# Recognition of an Alcaligenaceae Thioesterase by an Antibody Fv

The surface covered by the antibody on this Alcaligenaceae thioesterase consists largely of loops, including a stretch near the N-terminus, together with short pieces of helix and strand. It mixes acidic and basic side chains with aliphatic groups and glycines.

Target sequence: MSNHDIPSGFRLLNRNSPFSDLTGPYFEQVDENGKHTVLGIRLTHEHLNKIGVAHGGTMMTIADNAFGDAILAHYDHPVAFVTVTLNSEFMSPAKAGDWVEARVKIHRAGKRMIFASCALTVEGKNVFNASGVFSLIEKRQA

Starting Fv, heavy and light variable domains: VH: QVQLVQSGAEVKKPGASVKVSCKASGYTFQLHEIHWVRQAPGQGLEWMGYIRALNNRIKYNEKFKGKATMTSDTSASTAYMELSSLRSDDTAVYYCARRADASASFAYWGQGTTVTVSS VL: DIVMTQSPSTLSASVGDRVTITCKASQSIYIWLAWYQQKPGKAPKLLISDISKLQSGVPSRFSGSGSGTEFTLTISSLQPDDFATYFCQQSFSSPWTFGQGTKLEIK

Computed backbone of the complex, before any changes:
């Protein structure tokens, strides 16, 4: 169910995570099977640096969350992983009121390593890119 | 359209409490902060704090900590502010307000609730 | 707390006049400055956000300017509907604070 504050096709993404609550709220699109496809967030004044554009840390936080959501969606069972690298390119500023969408592409999900990239867009324009390498870890108590 | 509708005027004696309500409509209530601003007679505006119902995030102006208590009821799309241990200098108009979508500025205001404290 | 000081406190003017209201912050507030209009018995109305960004539905005779610590609201040709009290507000640092107000009266 869409409303005027949220673009059509997005729903609230509750993660029960204090950091996600602090930096959010976040929203998602899902595919026909209910699997996560796009992470969304409306920027507010709390996401900005002192000159009034999105803080670099805000954009990185959105991308990091998007990577996690996409990796979890890639598997049909619970997985644990840690970040090995996370690199970023800040291409254009974003502002309060902007609706930011993050889309992850998994380039390789090997036995131990996951290679992915993330593009953040505002009104279809790419404003931020990240690339990441993640390591799957053994889960004995899953 | 975004609307904020407040409860009616209150007359109280010193030492009493008052609870002002602010009913919101036209947007997803829990996703946005509701701010409270007071205006004493003939005076300027004074920010008191806010509540965001999602995850019960509350911030008080230090001046009003212990005097004001902010709560909300998402099912009623309503924010509340309770003032305790009222004194004559708590006499004021109390507004609720919501920020604009694209700025930190207050684009939406309730009509105000006059609280009069007299002995 | 960041103190916002408006000048003048009261301004008398005639319809058609150009009027200027000044707001000074006790420290830099960067872009985080808004202007409000308030008529007696009514809630404040947002006129300008982010120093100079005119709110939708606000007449173009209103404009804002300034930077750092000093900001100006200008009404280019005063209309009868403009007689009111005007407040500036900073939203850079909590607690968010308002100027003391400027009452614009008919001469």
């Amino acid at each position: 169910m869409s409303n005027h504050d949220i673009p059509s096709g997005f729903r609230l993404l509750n993660r029960n995570s204090p950091f996600s609550d602090l930096t959010g709220p976040y929203f998602e699109q899902v595919d026909e099977n209910g699997k996560h496809t796009v992470l969304g967030i409306r920027l507010t004044h709390e996401h900005l640096n002192k000159i009034g554009v999105a803080h670099g840390g805000t954009m990185m936080t959105i991308a990091d969350n998007a990577f996690g959501d996409a990796i979890l969606a890639h598997y049909d069972h619970p997985v644990a992983f840690v970040t090995v690298t996370l690199n970023s390119e800040f291409m254009s500023p974003a502002k309060a009121g902007d609706w930011v969408e993050a889309r992850v592409k998994i380039h390789r999900a090997g036995k131990r390593m996951i290679f992915a990239s993330c593009a953040l867009t505002v009104e279809g324009k790419n404003v931020f890119n990240a690339s990441g390498v993640f390591s799957l870890i053994e889960k004995r108590q899953a | 359209q975004v609307q904020l509708v407040q409860s009616g005027a209150e007359v109280k004696k010193p030492g009493a409490s008052v609870k002002v309500s602010c009913k919101a409509s036209g947007y997803t209530f829990q996703l946005h902060e509701i701010h409270w601003v007071r205006q004493a007679p003939g005076q300027g505006l004074e920010w008191m704090g806010y509540i965001r119902a999602l995850n019960n995030r509350i911030k008080y102006n230090e001046k009003f900590k212990g005097k004001a208590t902010m709560t909300s009821d998402t099912s009623a799309s309503t924010a509340y502010m309770e003032l305790s241990s009222l004194r004559s200098d708590d006499t004021a108009v109390y507004y609720c307000a919501r920020r604009a979508d694209a700025s930190a500025s207050f684009a939406y205001w309730g009509q105000g609730t006059t609280v009069t404290v007299s002995s | 707390d960041i103190v916002m000081t408006q000048s003048p406190s009261t301004l008398s003017a005639s319809v058609g006049d150009r009027v200027t209201i000044t707001c000074k912050a006790s420290q830099s507030i960067y872009i985080w400055l808004a202007w409000y209009q308030q008529k007696p018995g009514k809630a404040p109305k947002l006129l300008i956000s982010d120093i100079s960004k005119l709110q939708s539905g606000v007449p173009s005779r209103f404009s804002g300017s300034g930077s750092g610590t000093e900001f100006t609201l200008t009404i280019s040709s005063l209309q009868p509907d403009d007689f009111a009290t005007y407040f500036c507000q900073q939203s850079f640092s909590s607690p968010w604070t308002f100027g003391q107000g400027t009452k614009l009266e008919i001469k």

All structures and binding outcomes described here were computed, and none was measured. Residues are numbered sequentially along each chain, without an antibody numbering scheme. Each trial introduced mutations into the parent, the best design up to that point, and was compared with it.

## 1. Heavy-chain Tyr27Phe + Leu54Glu

When heavy-chain Tyr27Phe + Leu54Glu was modeled, the complex was destabilized, and the starting design remained the parent. The mutations removed a hydroxyl from CDR-H1 and exchanged a hydrophobic CDR-H2 side chain for a carboxylate. Neither design could be placed reliably on the target, so contacts could not explain the loss.

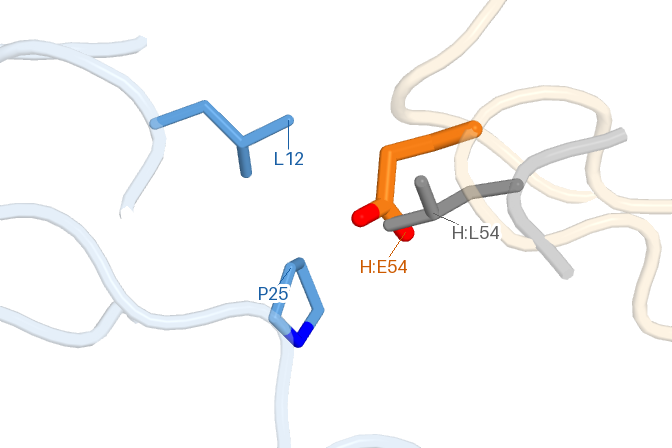
Heavy-chain Leu54Glu near target Leu12 and Pro25, with the old side chain in gray, the new one in orange and target residues in blue. Each close-up shows one of several predicted models, with close polar atoms joined by dashes; a bond that most other predictions lack is treated as absent in the text.

## 2. Heavy-chain Thr28Leu + Asp101Leu

The predicted consequence of heavy-chain Thr28Leu + Asp101Leu was a gain in complex formation, and both mutations were carried forward. The Fv now adopted a defined position. In CDR-H1, Leu28 lay against target Asn3, Asp5 and Ile6, its backbone hydrogen-bonded to Asp5. In CDR-H3, Leu101 grazed target Leu43, Ala96 and Gly97. Either added nonpolar contact or removal of a carboxylate that is costly to bury may have helped, but the trial did not separate them.

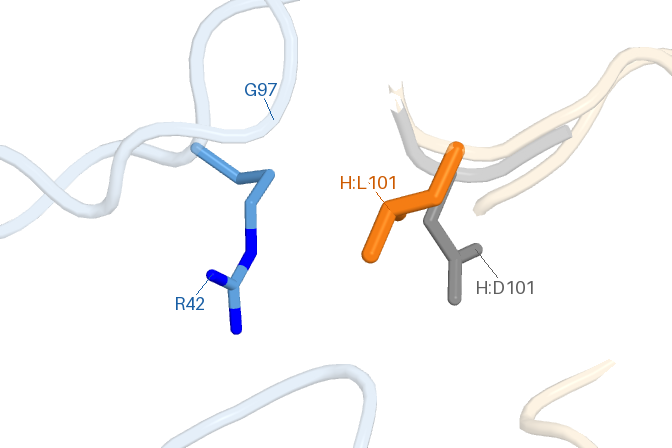
Heavy-chain Asp101Leu beside target Arg42 and Gly97.

## 3. Light-chain Ile31His

The light-chain Ile31His variant was predicted to bind far more loosely than the parent and was discarded. Ile31, in CDR-L1, had rested against target Ile51 and Gly52, and with histidine the Fv no longer had a reliable placement. A polar imidazole probably suited this small nonpolar patch less well than a branched hydrocarbon.

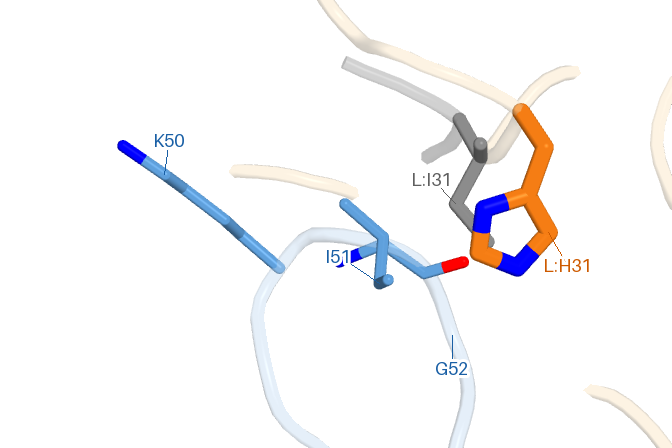
Light-chain Ile31His with target Lys50, Ile51 and Gly52.

## 4. Heavy-chain Ala104Pro

Introduced into the parent, heavy-chain Ala104Pro was a setback for predicted binding and was not kept. Both residues contacted target His45 from CDR-H3, but their neighbors changed. Light-chain Trp96 lost His45, and target Gly52 exchanged its contact with light-chain Ile31 for one with light-chain Trp32. The rigid proline ring may have disturbed the fit of the adjoining loops.

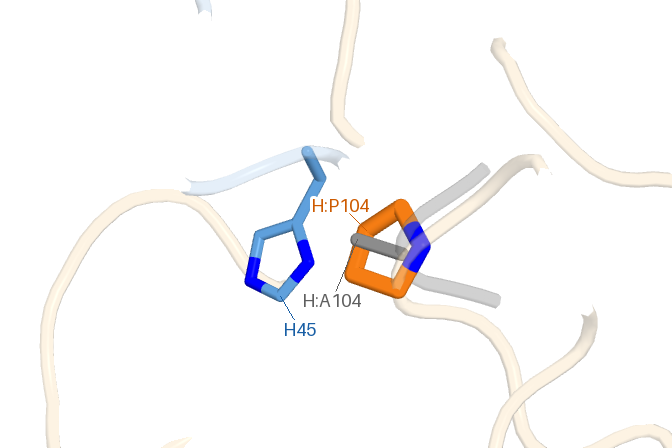
Heavy-chain Ala104Pro next to target His45.

## 5. Heavy-chain Ala104Leu + light-chain Ile31Ala

The modeled interaction of the heavy-chain Ala104Leu + light-chain Ile31Ala variant lost much strength against the parent, which was retained. Ala104 had touched target His45, and Ile31 target Ile51 and Gly52, whereas the variant could not be positioned with confidence. Crowding at the first site and lost packing at the second were both plausible causes.

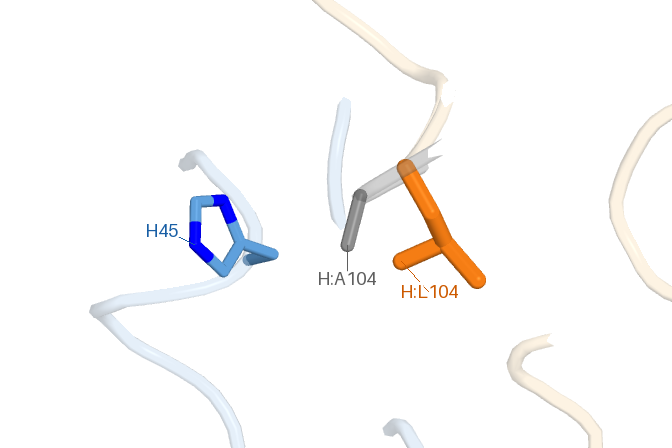
Heavy-chain Ala104Leu next to target His45.

## 6. Heavy-chain Arg99Leu

With heavy-chain Arg99Leu, the parent was predicted to be outperformed, and the mutation was adopted. Arg99 in CDR-H3 had both packed against target His45 and hydrogen-bonded to it. Leucine kept only the packing, but new hydrogen bonds joined heavy-chain Glu33 to His45 and heavy-chain Tyr50 to target Glu46. Removing the long cationic side chain apparently let neighboring polar groups engage this helical segment.

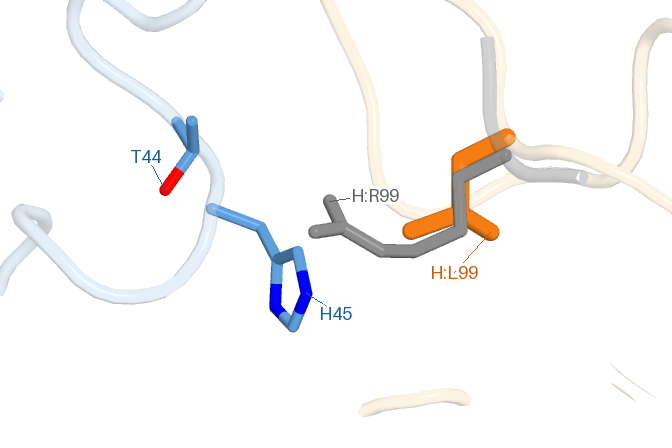
Heavy-chain Arg99Leu with target Thr44 and His45.

## 7. Light-chain Trp32Leu

When light-chain Trp32Leu was modeled, the complex was greatly destabilized, so tryptophan stayed. This CDR-L1 residue had lain against target His45 and Leu48 and hydrogen-bonded to the backbone of target Lys50. Leucine made no lasting contact, presumably because it lacks both the broad face of an indole and its NH donor.

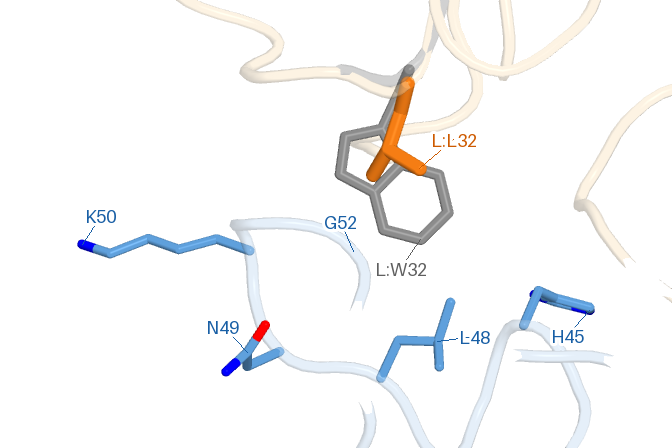
Light-chain Trp32Leu among target His45, Leu48, Asn49, Lys50 and Gly52.

## 8. Heavy-chain Ala102Arg

Heavy-chain Ala102Arg brought a computed gain in complex formation and became part of the parent. From CDR-H3, alanine had only brushed target Ala96 and Gly97. Arginine packed against both, hydrogen-bonded to the Ala96 backbone and formed a salt bridge with target Asp98. Its length and charge seemed to suit acceptors beyond the reach of a methyl group. Elsewhere, heavy-chain Leu54 gained contact with target Leu12.

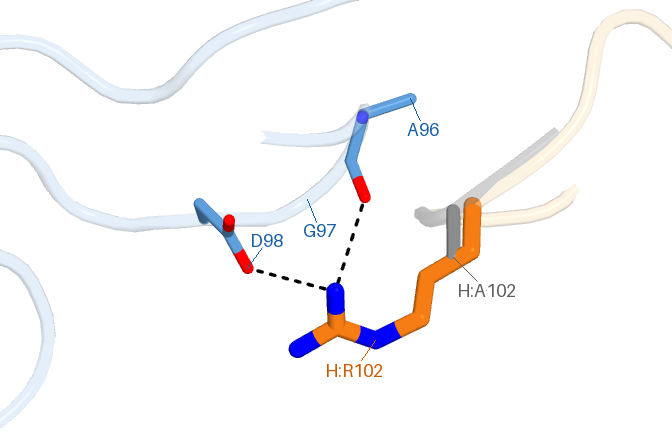
Heavy-chain Ala102Arg with target Ala96, Gly97 and Asp98.

## 9. Light-chain Tyr30Trp

The light-chain Tyr30Trp variant was predicted to bind about as well as the parent, which stayed in place. Tyrosine in CDR-L1 had lain along target Lys50, and tryptophan extended that contact to target Ile51. Either aromatic ring could evidently cover the lysine, and the extra surface brought no clear advantage.

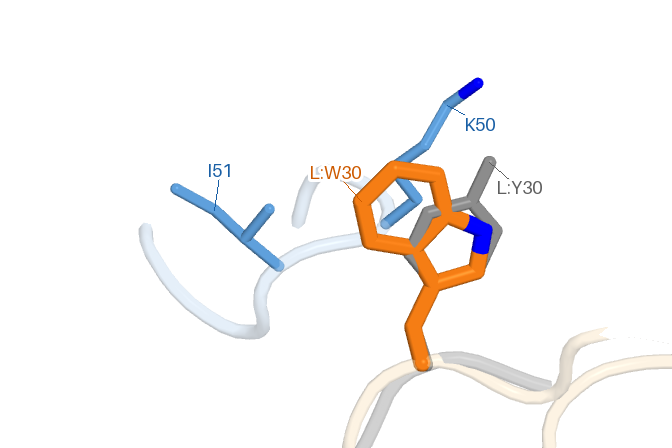
Light-chain Tyr30Trp beside target Lys50 and Ile51.

## 10. Light-chain Tyr30Asp

Light-chain Tyr30Asp was a large setback for predicted binding and was rejected. Aspartate still touched target Lys50, but no salt bridge appeared and the Fv shifted on the target. Lysine offers a run of methylene groups as well as a charge, and here an aromatic face seemed a better partner than a short carboxylate.

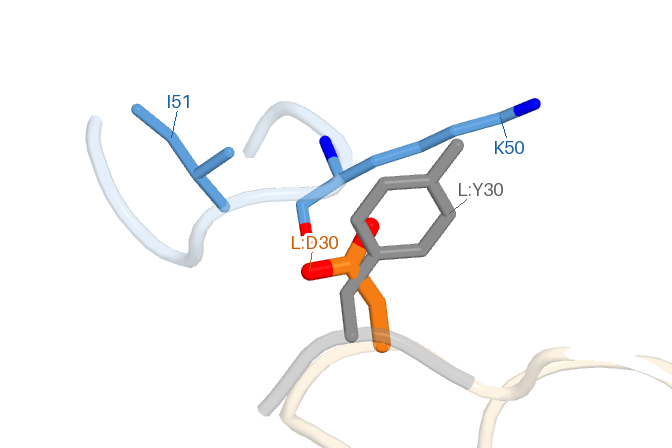
Light-chain Tyr30Asp beside target Lys50 and Ile51.

## 11. Light-chain Tyr30Glu + Trp32Ser

The computed interaction of the light-chain Tyr30Glu + Trp32Ser variant was far weaker than the parent's, and neither mutation was kept. Glu30 only skimmed target Lys50 and Ile51. Ser32 gave up the tryptophan's contact with target Leu48 and its hydrogen bond to the Lys50 backbone, while light-chain Ile31 lost target Gly52. The result agreed with the earlier losses on removing either aromatic side chain.

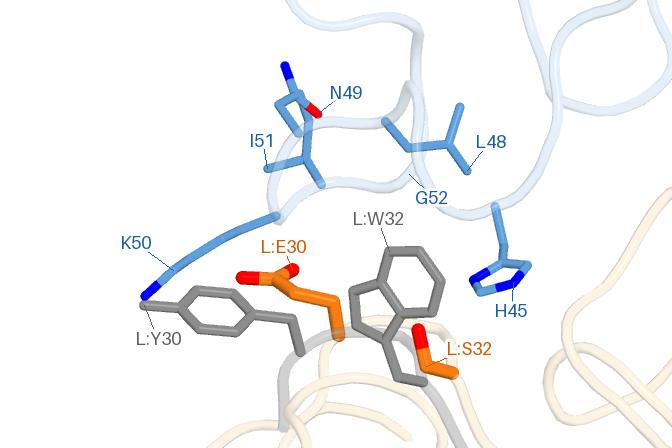
Light-chain Tyr30Glu + Trp32Ser with target His45 and the loop from Leu48 to Gly52.

## 12. Heavy-chain Arg52His

Against heavy-chain Arg52His, the parent remained by far the better predicted binder. Arg52 in CDR-H2 had made only glancing contact with target Asp21, Gly24 and Pro25, and histidine made none that persisted. Other heavy-chain residues also let go: Leu28 lost target Ile6, Asn55 lost target Asp21, and Arg57 lost its hydrogen bond to the Asp21 backbone. Arg52 may therefore have mattered chiefly by holding other residues in position.

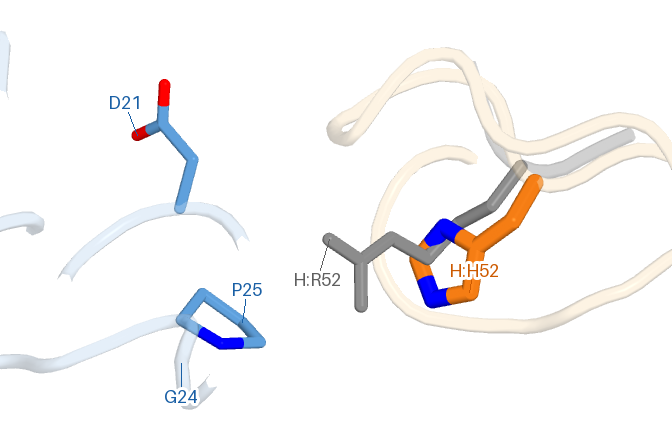
Heavy-chain Arg52His near target Asp21, Gly24 and Pro25.

## 13. Heavy-chain Tyr27His + Arg52Ser

When heavy-chain Tyr27His + Arg52Ser was modeled, the complex was strongly destabilized, and the parent was retained. Tyr27 had grazed target Asp5, but neither new residue held a contact and the Fv moved. Heavy-chain Leu28, Asn55 and Arg57 lost the same interactions as with Arg52His. That pointed to the missing arginine, although a contribution from His27 could not be excluded.

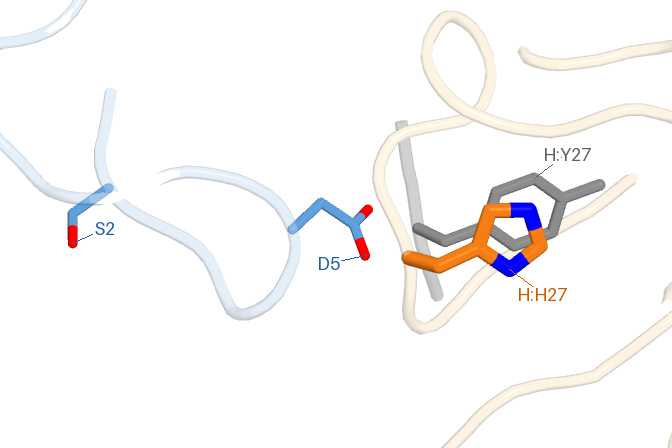
Heavy-chain Tyr27His near target Ser2 and Asp5.

## 14. Heavy-chain Tyr27Met + Leu28Thr

The predicted effect of heavy-chain Tyr27Met + Leu28Thr on complex formation was a gain, and the pair was carried forward. Met27 stayed peripheral, just reaching target Asn3 and Asp5. Thr28, the starting residue restored, lost the leucine's contact with target Ile6 but kept the backbone hydrogen bond to Asp5 and added hydrogen bonds to Asn3 and Asp5. Heavy-chain His32 also closed against Asp5. A hydroxyl plausibly suited this polar segment, though neither mutation was tested alone.

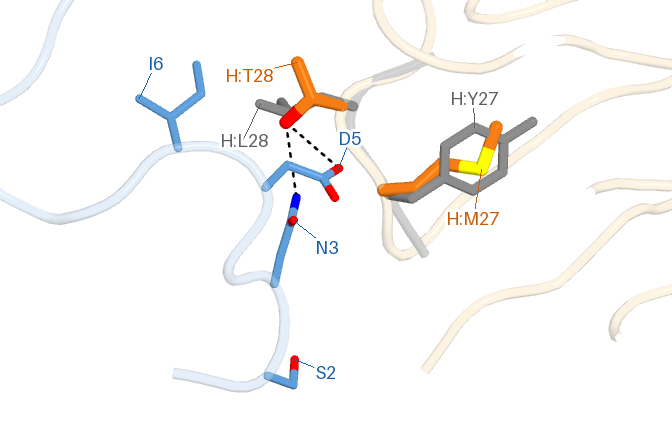
Heavy-chain Tyr27Met + Leu28Thr with target Ser2, Asn3, Asp5 and Ile6.

## 15. Heavy-chain Met27Tyr + light-chain Trp32Ser

Introduced together, heavy-chain Met27Tyr + light-chain Trp32Ser set back predicted binding, and both were dropped. Tyr27 made only marginal contact with target Asp5. Ser32 lost the tryptophan's packing with target His45, Leu48 and Gly52 and its hydrogen bond to the target Lys50 backbone, although light-chain Ile31 gained target Ile51. Given the result of Trp32Leu, the missing indole was the likelier cause.

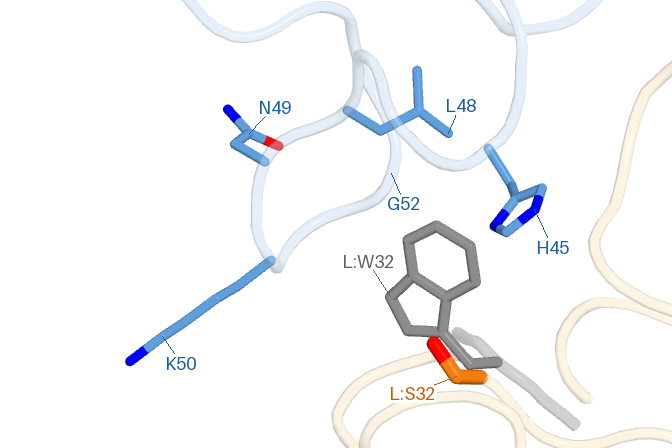
Light-chain Trp32Ser among target His45, Leu48, Asn49, Lys50 and Gly52.

## 16. Heavy-chain Ala104Tyr

The modeled interaction of the heavy-chain Ala104Tyr variant lost a great deal of strength against the parent, so alanine stayed. Tyrosine kept the contact with target His45 and added a hydrogen bond to its backbone, but light-chain Ile31 lost target Gly52, as it had with Ala104Pro. This position probably had little room for a larger residue, even one that made a new bond.

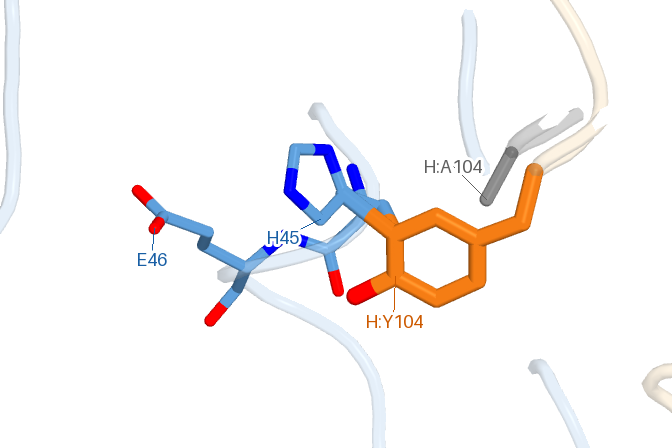
Heavy-chain Ala104Tyr with target His45 and Glu46.

## The final design

The best design was the variant from trial 14. It differed from the start by heavy-chain Tyr27Met + Arg99Leu + Asp101Leu + Ala102Arg, with the light chain unchanged. It was predicted to bind far better than the starting Fv, and its interface was modeled with confidence.

Final sequence: VH: QVQLVQSGAEVKKPGASVKVSCKASGMTFQLHEIHWVRQAPGQGLEWMGYIRALNNRIKYNEKFKGKATMTSDTSASTAYMELSSLRSDDTAVYYCARLALRSASFAYWGQGTTVTVSS VL: DIVMTQSPSTLSASVGDRVTITCKASQSIYIWLAWYQQKPGKAPKLLISDISKLQSGVPSRFSGSGSGTEFTLTISSLQPDDFATYFCQQSFSSPWTFGQGTKLEIK

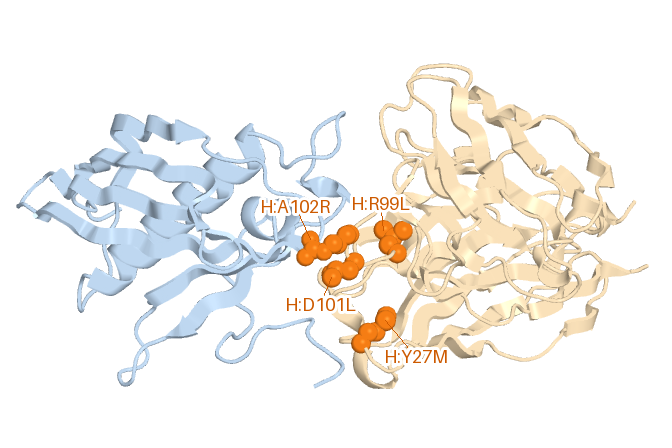
The whole final complex, with the target in pale blue, the Fv in pale orange and the side chains that differ from the start as orange spheres.

## What this target asks of a binder

The predictions favored a close enclosure of target His45. Heavy-chain Leu99 and Ala104 and light-chain Trp32 and Trp96 supplied the packing, and heavy-chain Glu33 a hydrogen bond. Leucine was preferred to arginine at heavy-chain position 99, and alanine to every larger residue tried at 104. Next door, target Glu46 paired with heavy-chain Tyr50 and Arg57.

Along the target loop from Leu48 to Gly52, the favored light-chain residues were an aromatic at 30, isoleucine at 31 and tryptophan at 32. On the heavy chain, the models favored a long cationic side chain at 102 to reach target Asp98, and arginine at 52, apparently as a support for contacts around target Asp21. Heavy-chain Thr28 hydrogen-bonded to the target's N-terminal segment and Leu101 lay against target Gly97, but these residues, like Met27, were evaluated only in paired mutations.

The predictions argued against adding bulk at heavy-chain 104, shortening heavy-chain Arg52, placing an acid at light-chain 30 or histidine at 31, and removing the indole at light-chain 32. On this surface, an added hydrogen bond or an opposite charge was not favored when it unsettled the surrounding fit.